The target is a CENP-V/GFA domain-containing protein from Paraphaeosphaeria: MSTKAYTGSCHCGDVKYQIRLTLPPNDTIGFDGTRIYKCNCSTCHKMGMFHCRPNDLANDFIVTSPAKIEDVGEYRCFSEQIGWYFCKRCGVRTFGMGGEWVSEEIDVAKWSGKENGSGELQKVLKTTPVSGGATGYDGKRLHYVSVNGTTLDDIDLIDVHDQGWMYYVENKHKKDGENPQMRFKEPFKGGCY

The starting design is a 90-residue minibinder: GNVQDILFEIDLPDQEDAFEFVKEADKIANDIVKKYKGVIIEQLYLAENVKVDGEKKIRLKGLFEVTSKDKETLRKAAKELIKRLEELMQ

Folding the sequences together gives this model.
Amino acid sequence: MSTKAYTGSCHCGDVKYQIRLTLPPNDTIGFDGTRIYKCNCSTCHKMGMFHCRPNDLANDFIVTSPAKIEDVGEYRCFSEQIGWYFCKRCGVRTFGMGGEWVSEEIDVAKWSGKENGSGELQKVLKTTPVSGGATGYDGKRLHYVSVNGTTLDDIDLIDVHDQGWMYYVENKHKKDGENPQMRFKEPFKGGCY
Amino acid sequence: GNVQDILFEIDLPDQEDAFEFVKEADKIANDIVKKYKGVIIEQLYLAENVKVDGEKKIRLKGLFEVTSKDKETLRKAAKELIKRLEELMQ
Repeated sequence: MSTKAYTGSCHCGDVKYQIRLTLPPNDTIGFDGTRIYKCNCSTCHKMGMFHCRPNDLANDFIVTSPAKIEDVGEYRCFSEQIGWYFCKRCGVRTFGMGGEWVSEEIDVAKWSGKENGSGELQKVLKTTPVSGGATGYDGKRLHYVSVNGTTLDDIDLIDVHDQGWMYYVENKHKKDGENPQMRFKEPFKGGCY
Repeated sequence: GNVQDILFEIDLPDQEDAFEFVKEADKIANDIVKKYKGVIIEQLYLAENVKVDGEKKIRLKGLFEVTSKDKETLRKAAKELIKRLEELMQ
């Protein structure tokens, strides 16, 4: 098990991010650790996302371009707690985030694991939980981050699948009567493909 | 609060049987939540295609996390949940 920084971007390069992923993912049933999954709900299906969620949402994900989140396209639906971000120029869906964006000046090379860094600070966007109101659990504020795995550099989703690191979630038929979350280790009949 | 985790595993003939099991298990969990005030049950299932003695099956693993502020209520709810799940698995 090791943690590495990966770069990712839209197609035209206007939206760029980095994410630390600890791999292989924890094979435990639950919500802990790195999670790589394909969801079949109407939102995720139509967006075509392969979700990659880091272990530490606040510290393992940064947006390096653009400097202001308002320059990235944003779509919200249903509860509107999650923003689904896409490049305004090329249309590529890059990441989803629920929470608040904050700016920080960091040495990105050092953040990425280069021991000496670059010596230069760059403004990046990071995420924090919502500052009030919405909670997911008692005492826990909403915080969600996932990147679209097809926008990651130097990671092969076929290898991720073949190693059993990806799971396939049945959310298409979840309604107010709420079926519990069911995960499959392979694509399943009635799923995403 | 007080927490008890219940883990189970069952091999089922196919995907449709796995979905039906989850539906029935969810019904049991909801009945228990209605019966015991203040009880919360979180559920998560993982299905995997496996071969058992050359036959293709679905191995379904489940986690029920039962939570209550009252220890005696938790004990009763968890005990009833285990019993009803065991009956479903017969």

The site centers on a target strand, Gln181 to Phe184, and nearby loops. The binder's strand 2 pairs with it through backbone hydrogen bonds, while helix 1 covers the target's hydrophobic Pro180, Met182, Phe184 and Phe188. Every structure and binding outcome here is computed, and none is measured. Each variant builds on the best design so far, the incumbent.

First comes p.Glu42Asp/p.Tyr45Met, in strand 2. Glu42 touches target Tyr137, while Tyr45 pairs with the target strand and rests on its Pro180 and Met182. The prediction flags a possible affinity loss. No reliable pose emerges; losing the aromatic ring may matter, but the replacements cannot be separated.

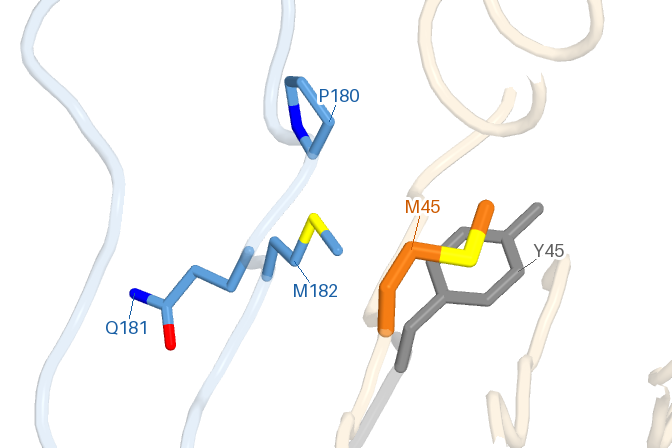
Binder p.Tyr45Met, old side chain gray and new orange, with target Pro180, Gln181 and Met182 in blue. Each close-up shows one of several predicted models, with close polar atoms joined by dashes; some don't hold up in repeat predictions, and the text doesn't count them.

Variant p.Glu42Asn removes the charge beside target Tyr137. Predicted affinity matches the incumbent's, so the starting design stays. Asn42 only grazes target Tyr137 and Asn179, and binder Gln43 gains a backbone hydrogen bond to target Gln181. The acid seems dispensable.

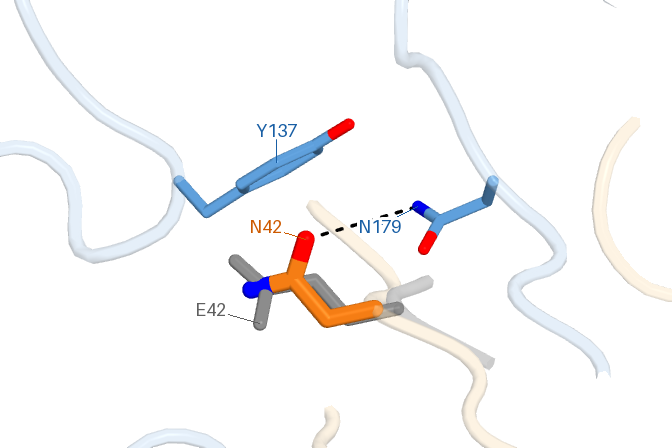
Binder p.Glu42Asn with target Tyr137 and Asn179.

In p.Tyr45Phe/p.Ala47Ile/p.Phe64Gln, the ring over target Pro180 loses its hydroxyl, and Ala47, against target Phe184, grows. Phe64, in strand 3, has no lasting target contact. The outcome is a predicted gain in binding, making this the incumbent. Phe45 keeps target Pro180, Ile47 reaches both Met182 and Phe184, and the backbone pairing holds. Fuller hydrophobic packing is a plausible cause, though no replacement is isolated.

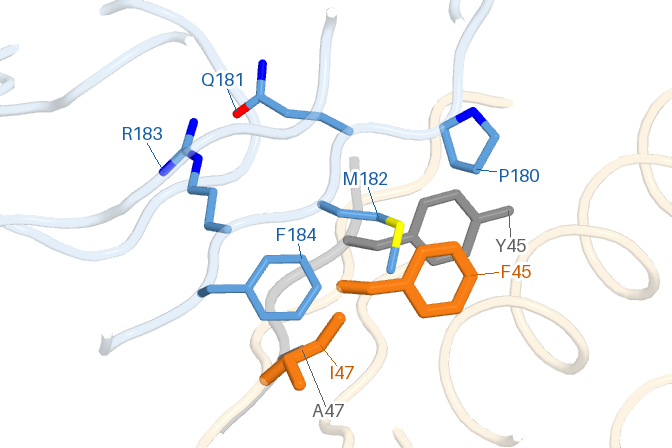
Binder p.Tyr45Phe/p.Ala47Ile with target Pro180 through Phe184.

Next is p.Val22Phe/p.Ile41Gln/p.Asn49Val. Val22, in helix 1, meets target Pro180 and Met182; in strand 2, Ile41 brushes target Asn179 and Asn49 hydrogen-bonds to target Glu186. The variant is predicted to perform far worse than the incumbent. The pose shifts, Phe22 lies on target Met182 and Phe184, and neither Gln41 nor Val49 holds a contact. Binder Gln15 also releases target Lys189. Crowding under the helix and the lost polar bonds could both contribute.

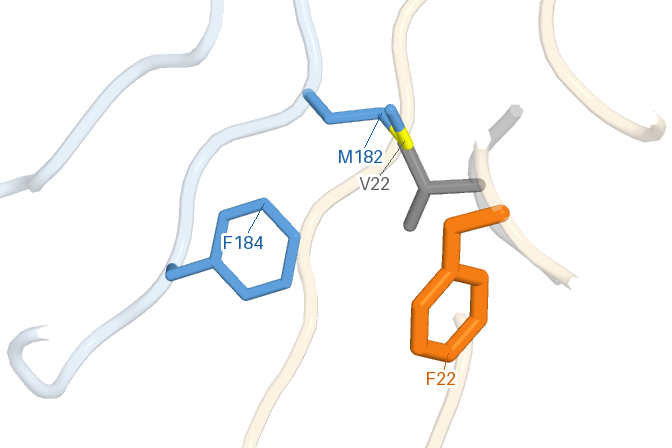
Binder p.Val22Phe with target Met182 and Phe184, the old binder overlaid on the new pose.

Variant p.Glu42Asn/p.Phe45His/p.Leu46Tyr alters strand 2, where Glu42 skims target Ile29 and Asn179, Phe45 covers target Pro180, and Leu46 meets target Asp27 and Arg183. It is flagged for a possible large affinity loss. No dependable pose shows why, though a polar histidine or a bulky tyrosine might fit poorly.

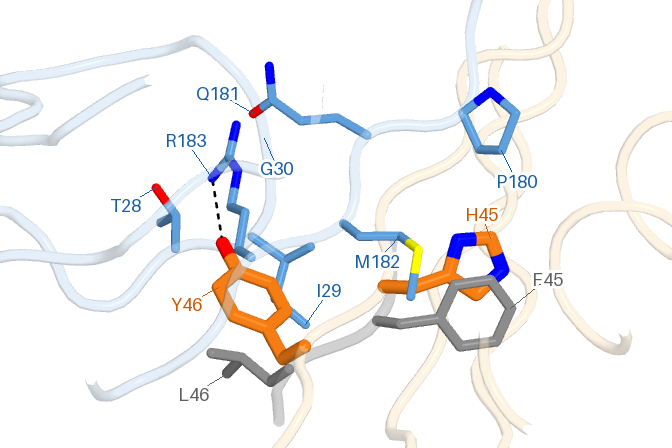
Binder p.Phe45His/p.Leu46Tyr with target Thr28 through Gly30 and Pro180 through Arg183.

With p.Gln15Met/p.Leu44Phe/p.Ile47Lys, the replacements span helix and strand. Gln15 hydrogen-bonds to target Lys189's backbone, Leu44 sits among target Ile29, Gln181 and Arg183, and Ile47 covers target Met182 and Phe184. Modelled affinity falls far below the incumbent's, with no trustworthy pose. Burying lysine's charge against hydrophobic residues is one of several possible costs.

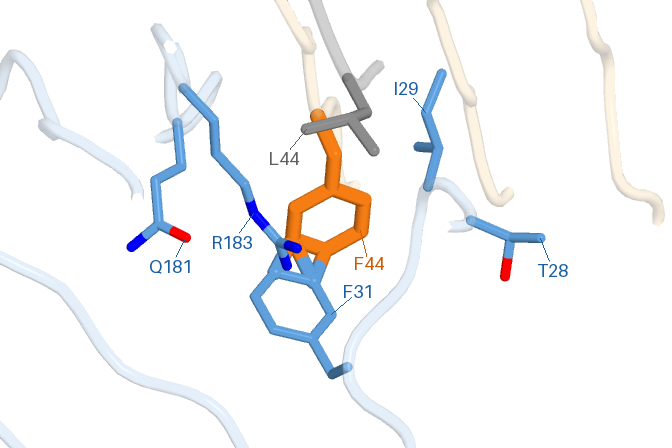
Binder p.Leu44Phe with target Thr28, Ile29, Phe31, Gln181 and Arg183.

Replacement p.Ile47Met puts a flexible hydrophobic chain where isoleucine meets target Met182 and Phe184. The outcome is no real change in predicted binding, and Ile47 stays. Methionine keeps both contacts and the backbone bonds, suggesting that this position tolerates different nonpolar shapes.

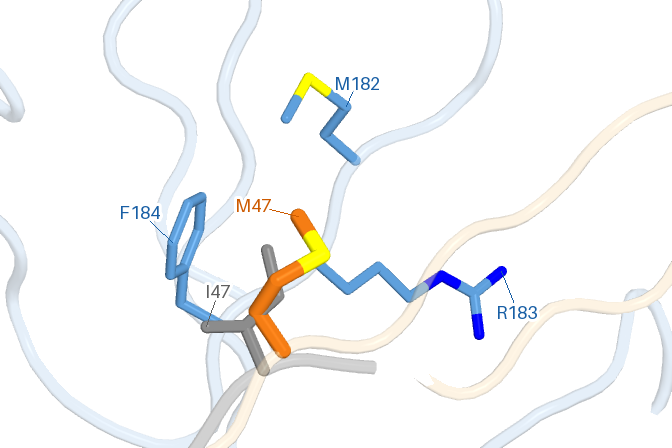
Binder p.Ile47Met with target Met182, Arg183 and Phe184.

Variant p.Val22Ile/p.Phe45Gln/p.Leu63Gln changes Val22 and Phe45, both against target Pro180, and strand 3's Leu63, which grazes target Ile29. It is predicted to perform far worse than the incumbent, and its placement is uncertain. Proline packs well against aromatic rings, so losing Phe45 is a reasonable but unproven suspect.

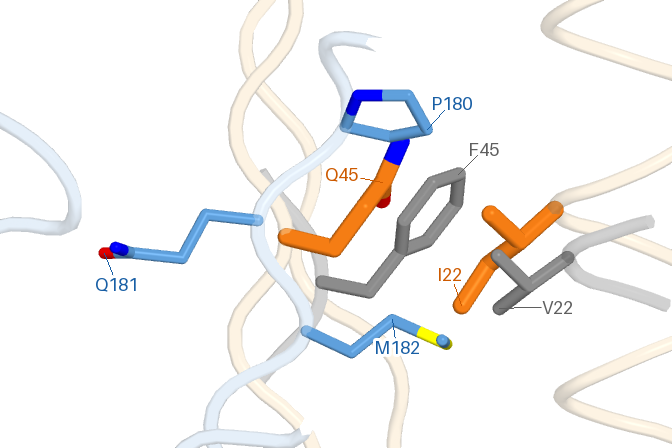
Binder p.Val22Ile/p.Phe45Gln with target Pro180, Gln181 and Met182.

In p.Phe19His/p.Leu46Ile/p.Ile47Gln, the helix gives up Phe19, which contacts target Glu170, Met182, Phe184 and Phe188. Ile47 shares that hydrophobic patch, while Leu46 meets target Asp27 and Arg183. The prediction flags a possible large affinity loss and offers no firm pose. Making binder positions 19 and 47 polar may leave the patch poorly covered.

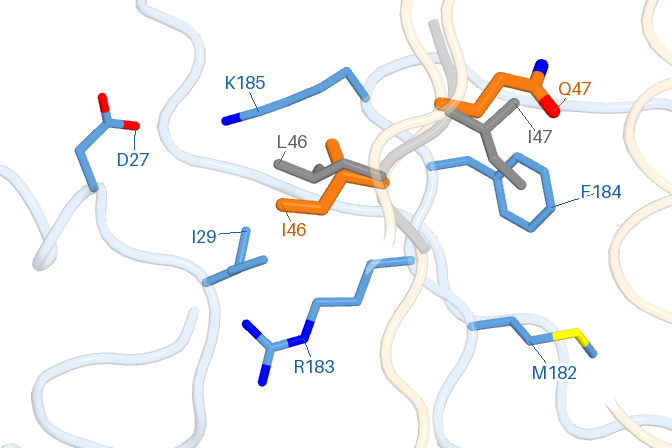
Binder p.Leu46Ile/p.Ile47Gln with target Asp27, Ile29 and Met182 through Lys185.

Replacement p.Ala18Tyr enlarges a helix residue that only just reaches target Met182. Computed affinity drops sharply relative to the incumbent. Tyr18 settles on target Met182 and Phe184, but binder Gln15 loses target Phe188 and Lys189, hydrogen bond included. The ring apparently makes its contacts at a neighbor's expense.

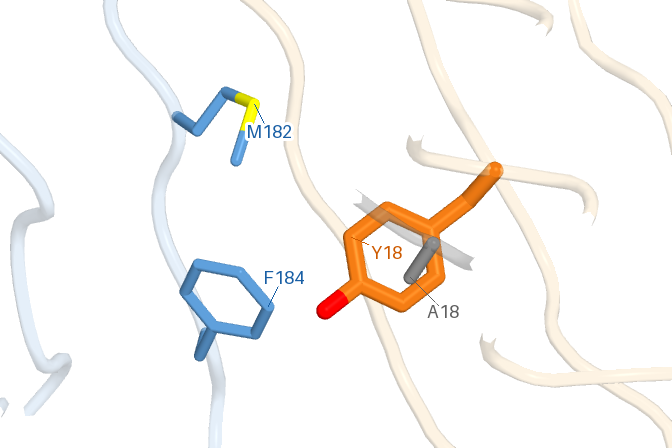
Binder p.Ala18Tyr with target Met182 and Phe184.

Now p.Leu46Ile appears alone, reshaping the side chain against target Asp27 and Arg183. The outcome is a predicted gain in binding, and a new incumbent. Ile46 keeps target Asp27 and trades Arg183 for Lys185. Isoleucine branches near the backbone, which suits strands and may steady this one. Its companions probably masked the benefit earlier.

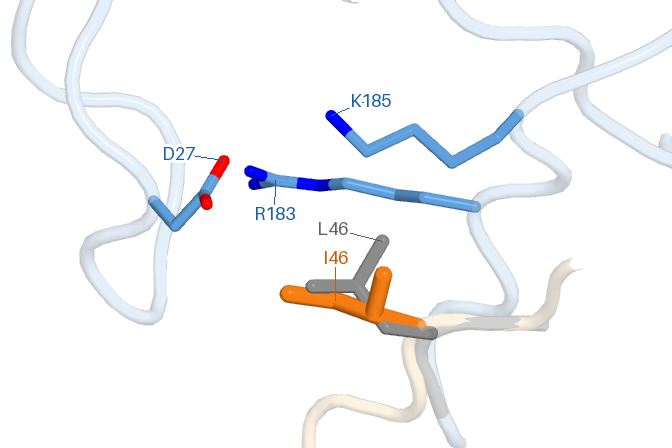
Binder p.Leu46Ile with target Asp27, Arg183 and Lys185.

Variant p.Glu42Gly/p.Phe45Ile/p.Ile47Lys replaces strand residues resting, respectively, on target Ile29, on Pro180, and on Met182 and Phe184. It is predicted to perform far worse than the incumbent. With no convincing pose, glycine's flexibility, the missing ring and a buried charge all remain candidate explanations.

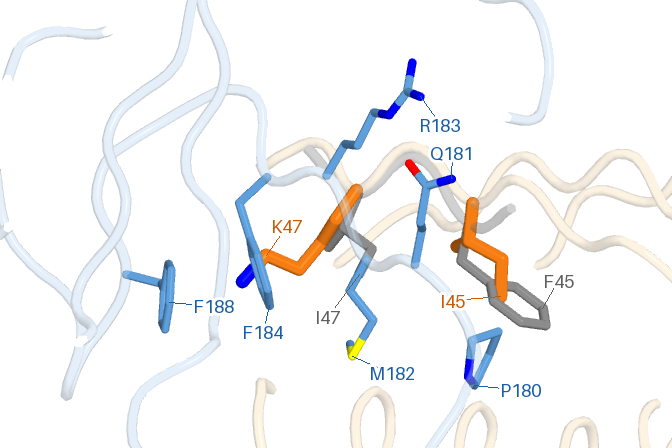
Binder p.Phe45Ile/p.Ile47Lys, overlaid on the earlier pose, with target Pro180 through Phe184 and Phe188.

Replacement p.Lys61Arg changes a strand 3 residue with no persistent target contact. It is flagged as possibly neutral for affinity, and the incumbent stays. Arg61 does form a salt bridge with target Asp27, but the cost of pulling both charges from water may cancel the reward.

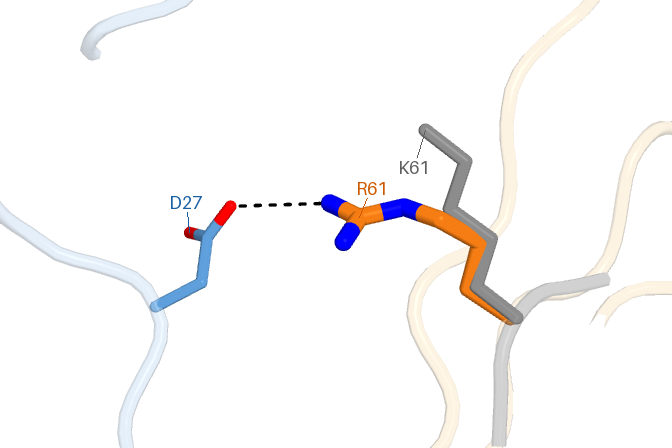
Binder p.Lys61Arg with target Asp27.

In p.Ile10Thr/p.Ala18Val, strand 1's Ile10 has no stable target contact, and Ala18 brushes target Met182. Predicted affinity increases, and both replacements carry forward. Thr10 still makes no lasting contact and Val18 still only brushes target Met182, so the contacts do not explain the gain.

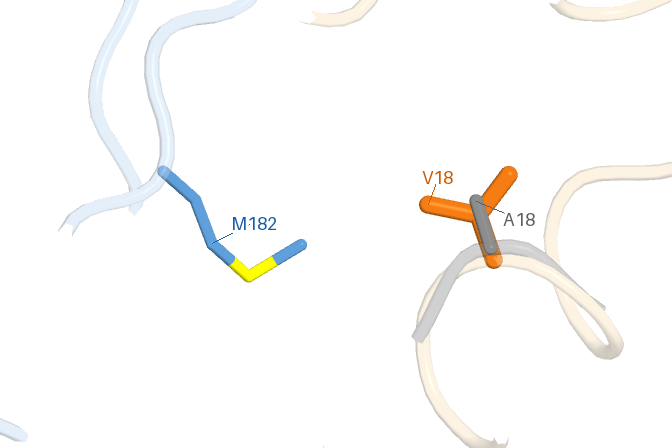
Binder p.Ala18Val with target Met182.

Next is p.Gln43Tyr/p.Leu63Met/p.Glu65Met. Gln43 rests on target Pro180, its backbone bonding to target Asn179 and Gln181. In strand 3, Leu63 skims target Asp27 through Ile29, and Glu65 leans on that isoleucine. The outcome is a predicted loss of binding. Tyr43 keeps the proline but loses the hydrogen bonds, while Met63 presses on target Ile29 and Met65 hardly reaches it. Frayed strand pairing may be responsible.

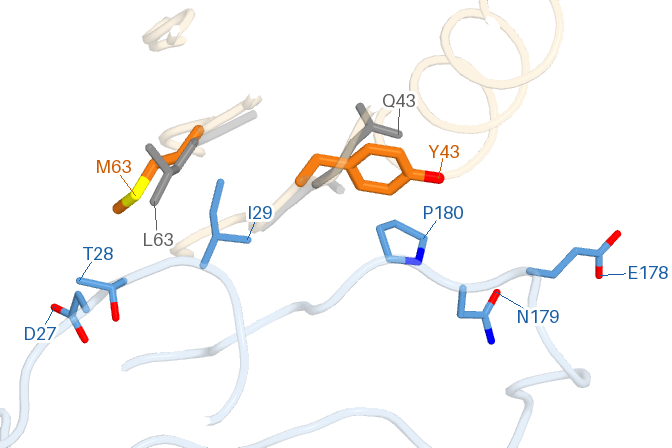
Binder p.Gln43Tyr/p.Leu63Met with target Asp27 through Ile29 and Glu178 through Pro180.

Variant p.Glu42Asn/p.Glu48Lys replaces acids touching target Ile29 and Lys185, respectively. It is predicted to perform on par with the incumbent, which stays. Both contacts persist, and Asn42 adds a hydrogen bond to target Asn179. Even charge reversal beside target Lys185 is tolerated here, suggesting that charge pairing there matters little.

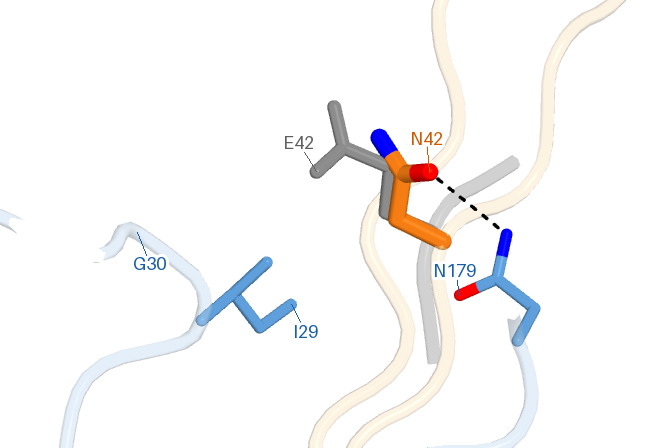
Binder p.Glu42Asn with target Ile29, Gly30 and Asn179.

The best design overall carries p.Ile10Thr/p.Ala18Val/p.Tyr45Phe/p.Leu46Ile/p.Ala47Ile/p.Phe64Gln. Its interface is confidently modelled, and it is predicted to bind far better than the start.

Its sequence is: GNVQDILFETDLPDQEDVFEFVKEADKIANDIVKKYKGVIIEQLFIIENVKVDGEKKIRLKGLQEVTSKDKETLRKAAKELIKRLEELMQ

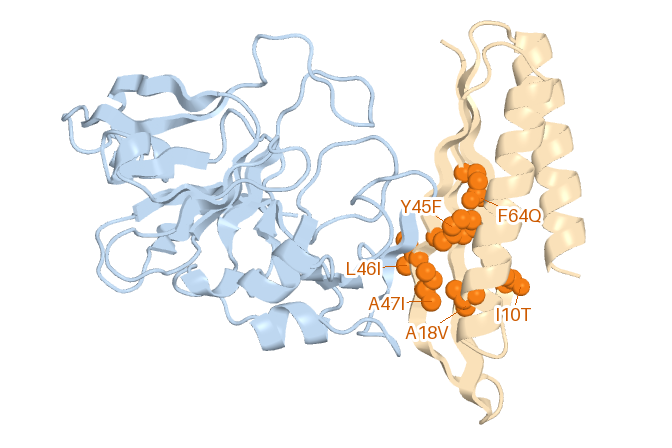
The final complex, target pale blue and binder pale orange, with side chains that differ from the start as orange spheres.

The predictions favor a binder that pairs with the target strand through the backbones of positions 43, 45 and 47, then covers the adjoining hydrophobic patch. On that binder strand they favor phenylalanine at 45, isoleucine over leucine at 46, and isoleucine or methionine at 47, with Leu44 retained against target Ile29. Binder Phe19 and Val22 complete the cover, while Gln15 and Asn49 supply hydrogen bonds at its edge.

They disfavor a bulky ring at binder position 18, where valine fits. On the less certain evidence of combined replacements, they also disfavor a ring at 22, polar or charged side chains at 19 and 47, and losing the six-membered ring at 45. Extra polar contacts from positions 42 and 61 bring no clear predicted benefit, so intact strand pairing and uncrowded hydrophobic packing come first.